The target is a type II secretion system protein from Campylobacter.

Target sequence: MDHNALLTQLGYNVDSATGEQMRRILNNTDGLEPQSVVVLNDHLKPHLCFVAMSGSEDRLKIKNIATIGEIKQRVDEIIDNWSKKYKMKLKKINDTTYYILGKF

Starting binder sequence: SFKKRIKKIQKKIKSFVKELKKISKRKKLLEKLKKIAKENTDAKILATVIRDLAEVFIETGKTEYSQLMLKIQRTYDEADDLGNEIKKANQ

In silico complex, binder last:
């Protein structure tokens, strides 16, 4: 899967700016495969959670906006399972946001 | 400008309410959310409105209409980021 297909799957318009941003993110995130991101986002879609490009760093972020305890716990489990399966280190920066840092 | 970005978000919320009214029976809630967004220029309040619109979408069970949900999610991210930027600028 190429950078433009990933942008489309995450709901971005594909242009030179979003393409450059995604290329920087993938270069800054060791071992991250675009297809693994699509898998994550597909599991997250039903649960008030999504993957996005950060506006402040060259990173993908996982934004969990669920406020109901049961839903939030399920979302956190999905994220943790994905992290373990794909060996992706995460940094939780607040209650709603993880950054994807790259392989362990 | 921050004001232009707030107006764009308010316009997108209006469009989301219109689309959600086609598939949701929550018409009074959607009208209330539309009014809140029209009357408020606080980006964090707008983000809360958009989160509520995402909840209305999920309640419909129409997950095959994922393009609307993707747009709602993008707009939430824009509003939340804008709120953080305004807070930093006002320190």
């Amino acid at each position: 899967m190429d950078h433009n297909a990933l942008l489309t799957q995450l709901g971005y318009n594909v242009d030179s700016a979003t393409g450059e941003q995604m290329r920087r993110i993938l270069n800054n995130t060791d071992g991250l495969e675009p297809q693994s991101v699509v898998v994550l986002n597909d599991h997250l879609k039903p649960h008030l959670c999504f993957v996005a490009m950060s506006g402040s760093e060259d990173r993908l972020k996982i934004k969990n906006i669920a406020t109901i305890g049961e839903i939030k716990q399920r979302v956190d489990e999905i994220i943790d399972n994905w992290s373990k399966k794909y060996k992706m280190k995460l940094k939780k920066i607040n209650d709603t946001t993880y950054y994807i840092l790259g392989k362990f | 400008s921050f004001k232009k970005r707030i107006k764009k978000i308010q316009k997108k919320i209006k469009s989301f309410v219109k689309e959600l009214k086609k598939i949701s029976k929550r018409k009074k809630l959607l009208e209330k959310l539309k009014k809140i967004a029209k009357e408020n220029t606080d980006a964090k309040i707008l983000a809360t409105v958009i989160r509520d619109l995402a909840e209305v979408f999920i309640e419909t069970g129409k997950t095959e209409y994922s393009q609307l949900m993707l747009k709602i999610q993008r707009t939430y991210d824009e509003a939340d980021d804008l709120g953080n930027e305004i807070k930093k600028a006002n320190q």

All structures here come from a model, and every effect on binding is predicted from them, not measured.

Problem: How does Glu55→Lys, in the binder's third helix, compare with the starting design?

Solution: The swap is computed to be favorable. Both side chains rest against target Leu48, so the contacts do not explain the gain. Since the charge is reversed, one inference is that this region prefers a positive neighbor. The Lys55 design becomes the incumbent, the best so far and the base for further swaps.

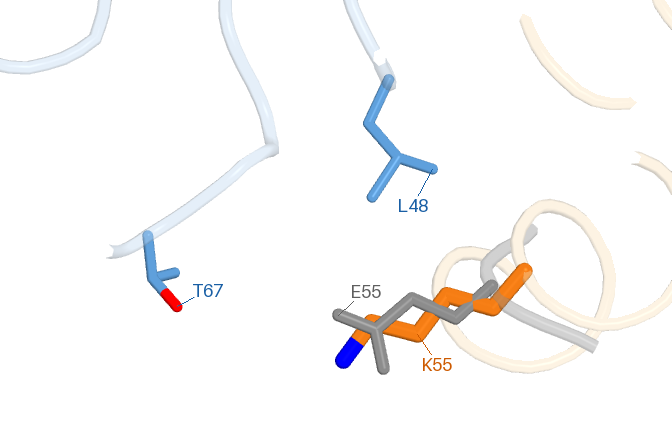
Glu55→Lys beside target Leu48 and Thr67, with the old side chain gray, the new one orange and target residues blue. The close-ups each come from a single predicted structure, whose polar contacts are dashed; the text goes by what most predictions agree on, which may be fewer bonds.

Problem: What does Gln73→Tyr do in the binder's fourth helix?

Solution: It is computed to be strongly favorable. Glutamine touches only target Phe50, whereas tyrosine lies against Lys45, Leu48, Phe50 and Ile65 and hydrogen-bonds to the backbone of Lys45 and Leu48. The ring probably suits this largely nonpolar patch while its hydroxyl satisfies nearby backbone groups. Elsewhere, binder Ile58 reaches target Pro46 and binder Ser66 bonds to target Lys45, though binder Tyr76 leaves target Lys63. Tyr73 is carried forward.

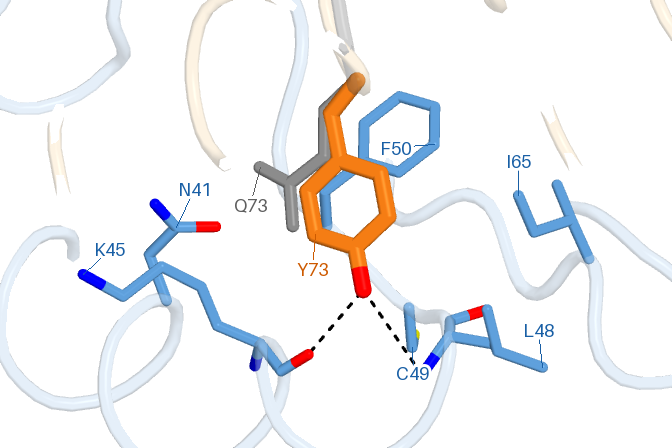
Gln73→Tyr among target Asn41, Lys45, Leu48, Cys49, Phe50 and Ile65.

Problem: One turn earlier in that helix, what is the effect of Met69→Asn?

Solution: The computed effect is neutral. Either residue only grazes target Lys45, so trading a long nonpolar side chain for a short amide seems to disturb little. The incumbent keeps Met69.

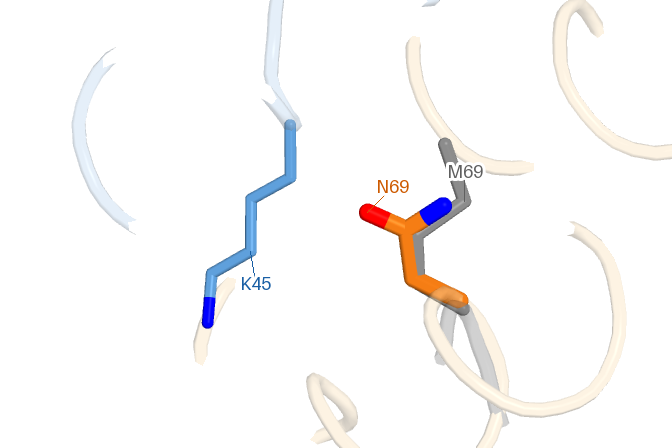
Met69→Asn beside target Lys45.

Problem: How does the binder fare with Leu70→Asn + Arg74→Ala, both in the fourth helix?

Solution: Together they are computed to be favorable. Leu70 lies against target Leu10, Gly11 and Lys45; asparagine instead hydrogen-bonds to Lys45 and the backbone of Gln9. Alanine keeps Arg74's contact with target Gly11 and Tyr12, but gives up its packing against Phe50 and Ala52 and its hydrogen bonds to the backbone of Leu10 and Val51.

Nearby, binder Gln67 gains a bond to the target backbone at Thr8, binder Lys71 meets target Gly11, and binder Asp77 meets target Ala52, while binder Ser66 loses its bond to Lys45. Smaller side chains may let the helix settle differently, but this design alone cannot divide the credit. Both swaps join the incumbent.

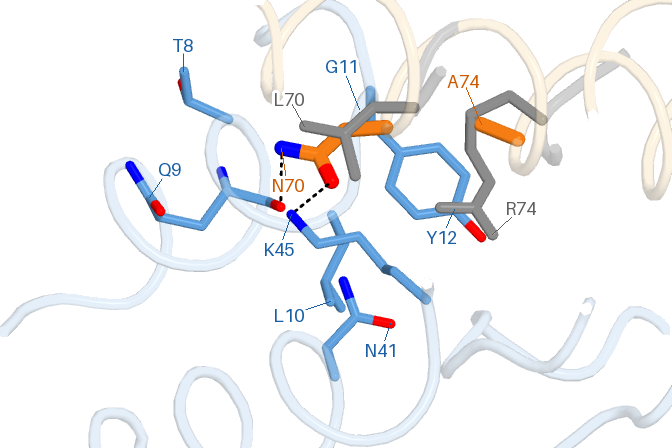
Leu70→Asn + Arg74→Ala with target Thr8 through Tyr12, Asn41 and Lys45.

Problem: What follows from Asn70→Tyr in the binder?

Solution: This design is computed to be unfavorable. Tyrosine leans on target Asn41 and Lys45 and hydrogen-bonds to Asp42, and binder Ser66 regains its bond to Lys45. Those gains apparently do not repay the loss of asparagine's bonds to Lys45 and the Gln9 backbone. Asn70 stays.

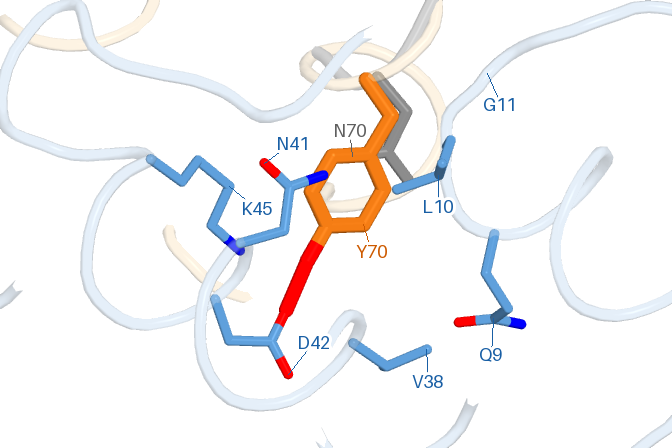
Asn70→Tyr near target Gln9, Asn41, Asp42 and Lys45.

Problem: How does Asn70→Leu, which restores the binder's starting residue, compare with the incumbent?

Solution: The reversal is computed to be unfavorable and is dropped. Leucine touches target Gln9, but although close to asparagine in size, its side chain cannot hydrogen-bond. Because Ala74 remains, this comparison isolates position 70: asparagine contributes in its own right, most likely through its amide.

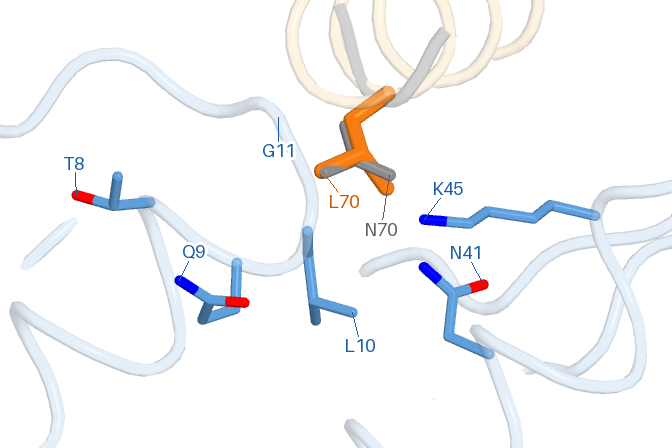
Asn70→Leu near target Thr8, Gln9, Asn41 and Lys45.

Problem: What about Asn70→Trp at the same binder position?

Solution: Tryptophan is also computed to be unfavorable. It spreads over target Gln9, Asn41, Asp42 and Lys45, and binder Met69 now rests on Lys45, yet asparagine's hydrogen bonds are gone. Every replacement tried loses those bonds, suggesting that well-placed polar groups matter more here than covered surface. The incumbent stands.

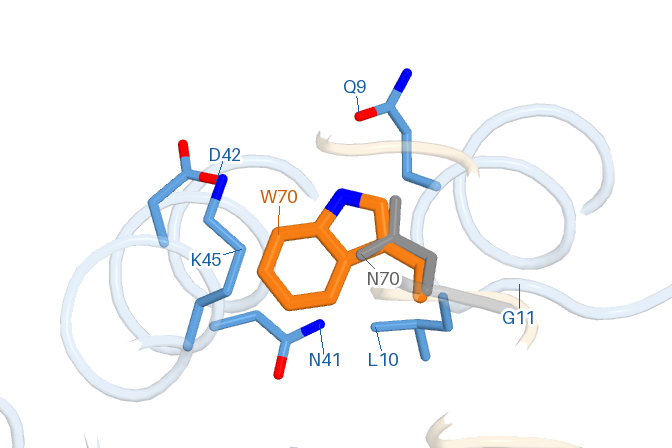
Asn70→Trp with target Gln9, Asn41, Asp42 and Lys45.

Problem: Next door in the binder, what does Lys71→Asn change?

Solution: The swap is computed to be neutral. Lysine lies against target Gly11, which the shorter asparagine hardly reaches. Neither that contact nor the positive charge appears to matter much. Lys71 is retained.

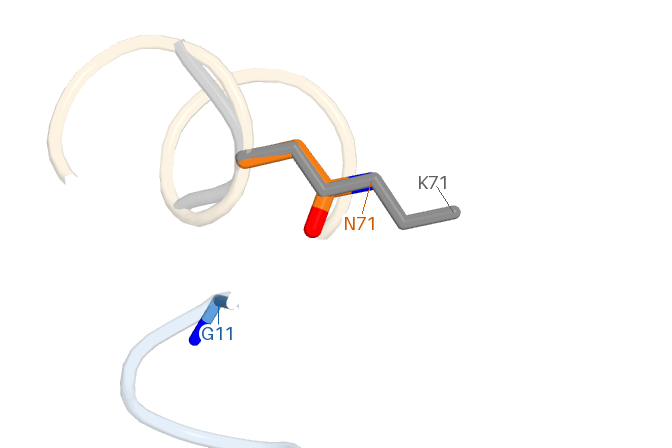
Lys71→Asn beside target Gly11.

Problem: How does Lys8→Arg + Met69→Leu, in the binder's first and fourth helices, perform?

Solution: The pair comes out neutral in the computation. Binder position 8 has no lasting target contact with either residue. Leu69 settles against target Lys45, which methionine merely brushes, but the design shows no net benefit. Neither swap is kept.

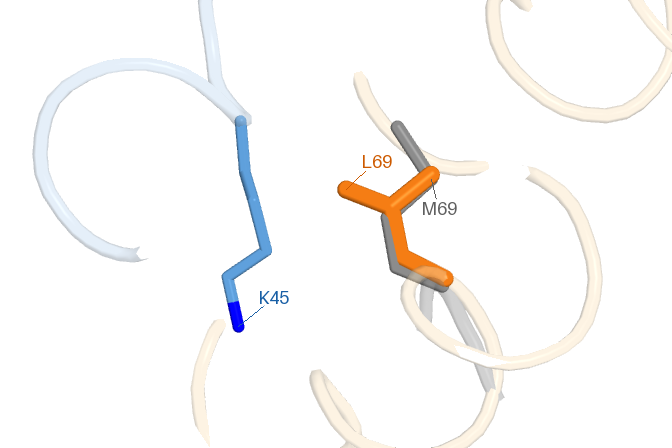
Met69→Leu beside target Lys45.

Problem: In the binder's third helix, what comes of Arg51→Lys?

Solution: It is computed to make no real difference. Lysine preserves the positive charge and the contact with target Ile65, and adds a hydrogen bond to that residue's backbone. Such a bond may barely repay the cost of displacing water and fixing a flexible side chain. Arg51 remains.

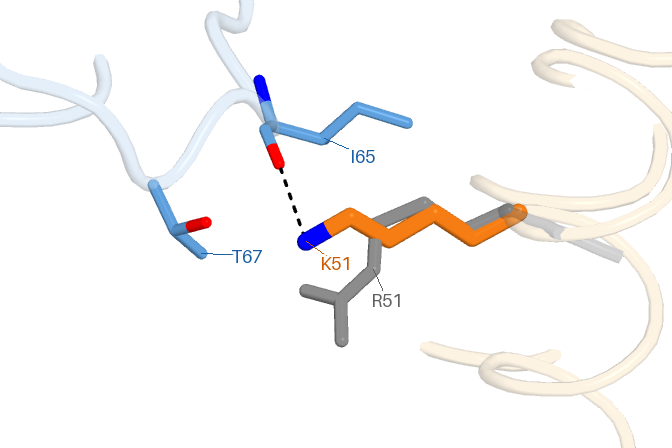
Arg51→Lys beside target Ile65 and Thr67.

Problem: Farther along the binder's fourth helix, how does Asp81→Tyr fare?

Solution: The design is computed to be level with the incumbent. A salt bridge to target Lys61 gives way to packing and a backbone hydrogen bond at target Gly55. Binder Met69 also meets target Lys45, and binder Asn70 bonds to target Asn41. Gains and losses plausibly cancel, and Asp81 stays.

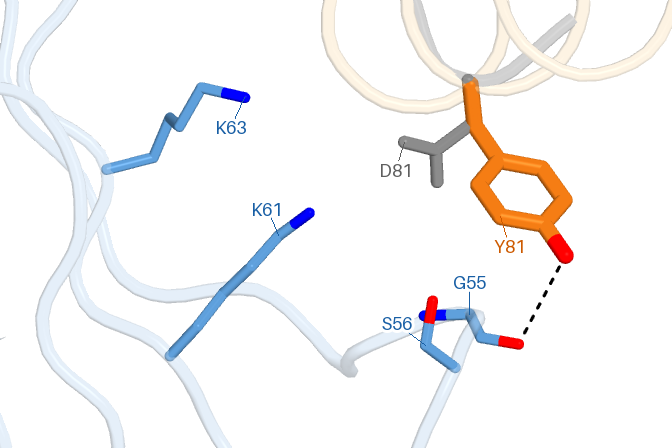
Asp81→Tyr with target Gly55, Ser56, Lys61 and Lys63.

Problem: What is the result of Gln67→Met + Asp77→Leu in the same binder helix?

Solution: The combination is computed to be unfavorable. Methionine touches target Thr8 and Gln9 but lacks glutamine's bond to the Thr8 backbone. Leucine sits against target Phe50 and Lys61, forfeiting aspartate's contact with Ala52 and its salt bridges to Lys61 and Lys63. The losses spread: binder Lys71 leaves target Gly11, binder Tyr76 leaves target Phe50, and binder Asp80 no longer pairs with target Lys63. Lost polar pairing is a likely cause, though neither swap can be blamed alone. Both are dropped.

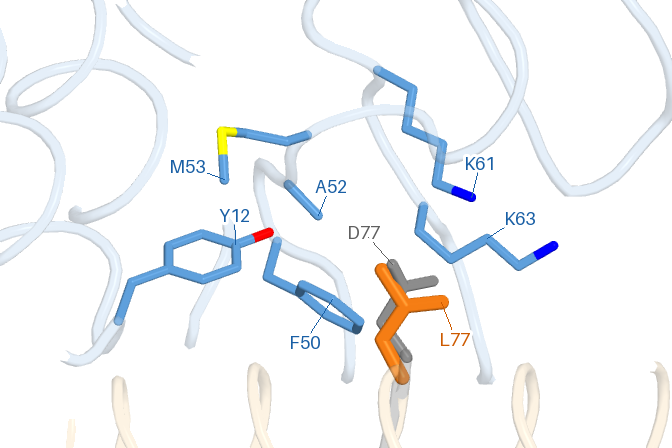
Asp77→Leu among target Tyr12, Phe50, Ala52, Lys61 and Lys63.

Problem: How does the binder respond to Asp77→Phe alone?

Solution: This swap is computed to be strongly unfavorable. The model finds no reliable placement for the binder, so there are no new contacts to read. Aspartate fits against target Phe50 and Ala52 while pairing with Lys61 and Lys63; a bulky, uncharged ring cannot form those salt bridges and may crowd the site. Asp77 is retained.

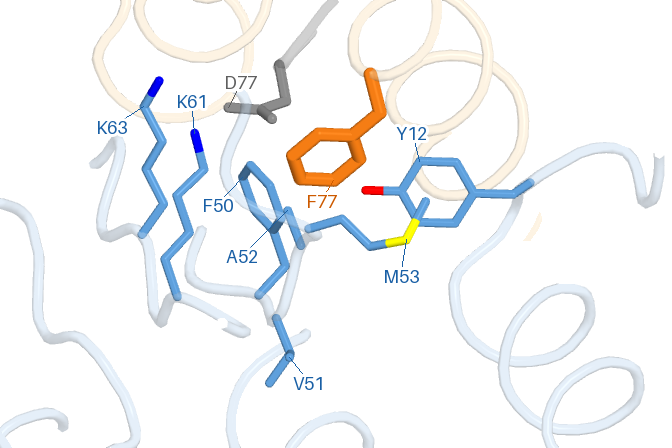
Asp77→Phe laid onto the incumbent's pose, with target Tyr12, Phe50, Ala52, Lys61 and Lys63.

Problem: What happens with Tyr73→Met in the binder's fourth helix?

Solution: Methionine is computed to be unfavorable. It still reaches target Leu48, Phe50 and Ile65, but loses tyrosine's packing against Lys45 and its backbone hydrogen bonds. New contacts from binder Met69 to target Lys45 and binder Asn70 to target Asn41 do not compensate. Nonpolar contact seems to supply only part of what this site prefers, and Tyr73 stays.

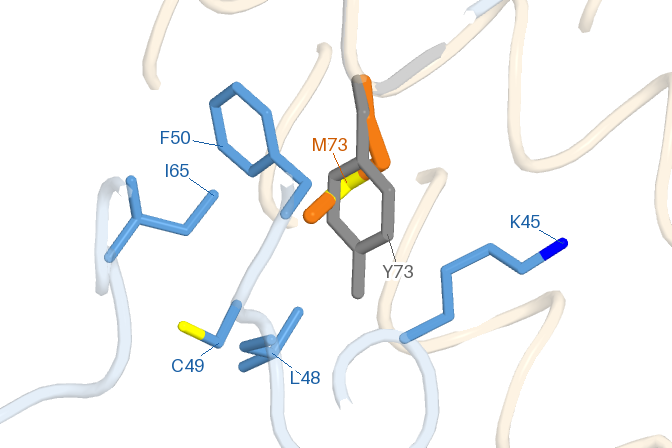
Tyr73→Met among target Lys45, Leu48, Cys49, Phe50 and Ile65.

Problem: Where does Ile58→Leu + Lys71→Arg, in the binder's third and fourth helices, leave the design?

Solution: The computed outcome is neutral. Leucine keeps isoleucine's contact with target Leu48 and adds Pro46, while arginine meets target Gly11 as lysine does. Each swap preserves the character of its side chain, which may explain the tie. Neither is adopted.

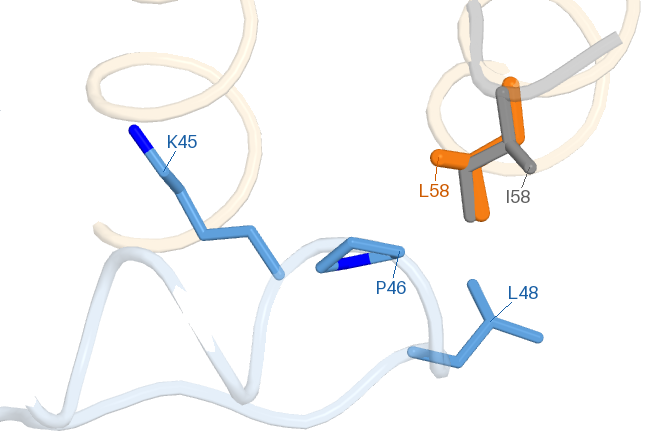
Ile58→Leu beside target Lys45, Pro46 and Leu48.

Problem: What does the binder swap Lys71→Arg do by itself?

Solution: It too is computed to be neutral, with the contact to target Gly11 preserved. Since the result is alike with or without Leu58, that swap is probably neutral as well. The incumbent is unchanged.

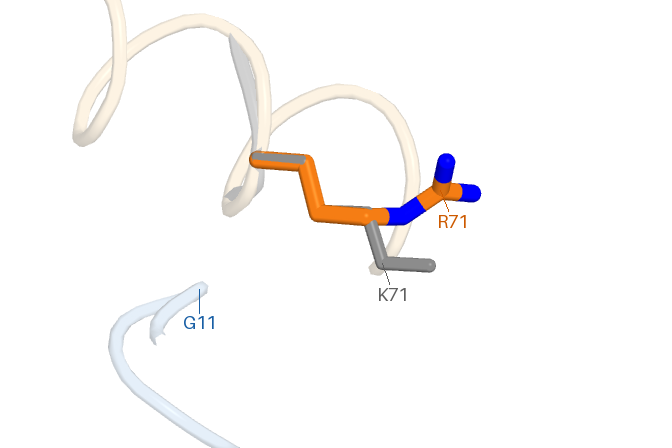
Lys71→Arg beside target Gly11.

Problem: How does Leu29→Lys + Lys71→Arg, in the binder's second and fourth helices, compare?

Solution: No appreciable change is computed. Arg71 again rests on target Gly11, and neither residue at binder position 29 holds a steady contact with the target, so the added charge has no evident partner there. These swaps are not carried forward.

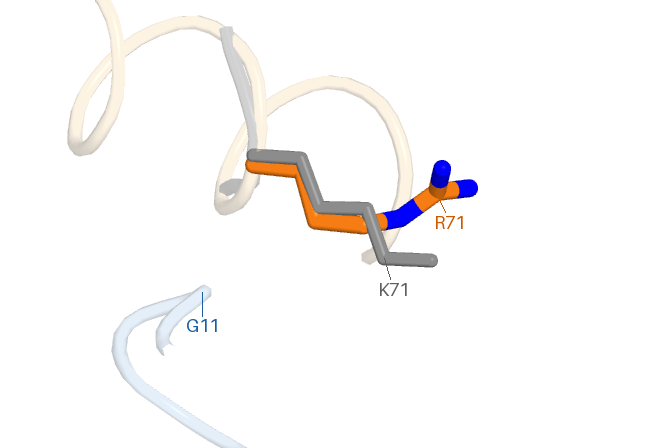
Lys71→Arg shown with target Gly11.

Problem: What is the effect of Tyr73→Asp in the binder's fourth helix?

Solution: Aspartate is computed to be strongly unfavorable, and no trustworthy bound arrangement emerges. Presumably it is too short to reproduce tyrosine's backbone bonds, and placing its charge against target Leu48, Phe50 and Ile65 would carry a high cost in shedding water. The incumbent keeps Tyr73.

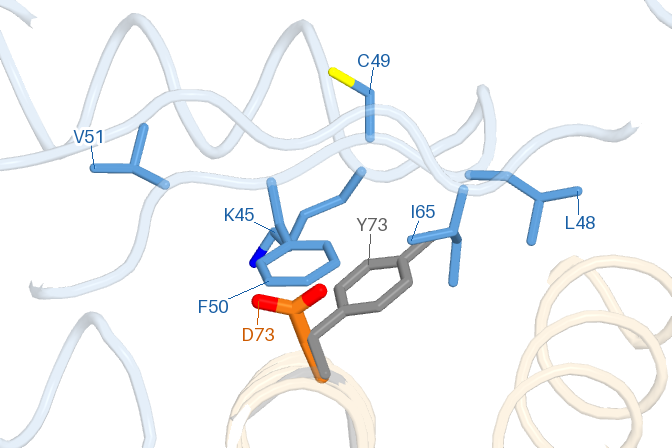
Tyr73→Asp laid onto the incumbent's pose, with target Lys45, Leu48, Phe50 and Ile65.

The best design in the series carries Glu55→Lys + Leu70→Asn + Gln73→Tyr + Arg74→Ala. It is computed to be strongly favorable relative to the start, and its interface is predicted with confidence.

Final binder sequence: SFKKRIKKIQKKIKSFVKELKKISKRKKLLEKLKKIAKENTDAKILATVIRDLAKVFIETGKTEYSQLMNKIYATYDEADDLGNEIKKANQ

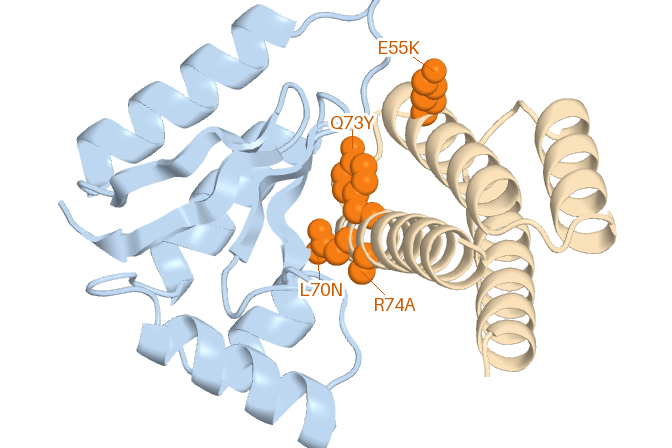
The whole final complex, with the target pale blue, the binder pale orange and side chains that differ from the start as orange spheres.

The predictions favor a binder whose fourth helix combines packing with well-placed polar groups. Position 73 does best with tyrosine, which covers the target's Leu48, Phe50 and Ile65 patch and bonds to the adjoining backbone. Position 70 prefers asparagine, a small amide linking target Gln9 and Lys45. Position 77 favors aspartate facing target Lys61 and Lys63, with binder Asp80 and Asp81 adding salt bridges, although Asp81 can give way to tyrosine. Alanine fits at position 74, but its separate contribution is untested. On the third helix, lysine is preferred to glutamate at position 55, and in the final model it pairs with target Glu70.

Binder positions 51, 58, 69 and 71 tolerate the swaps tried without gaining from them. The predictions argue against leucine or large aromatic rings at 70, methionine and especially aspartate at 73, and phenylalanine, possibly also leucine, at 77. At these key positions, new packing is not predicted to make up for the hydrogen bonds and salt bridges it displaces.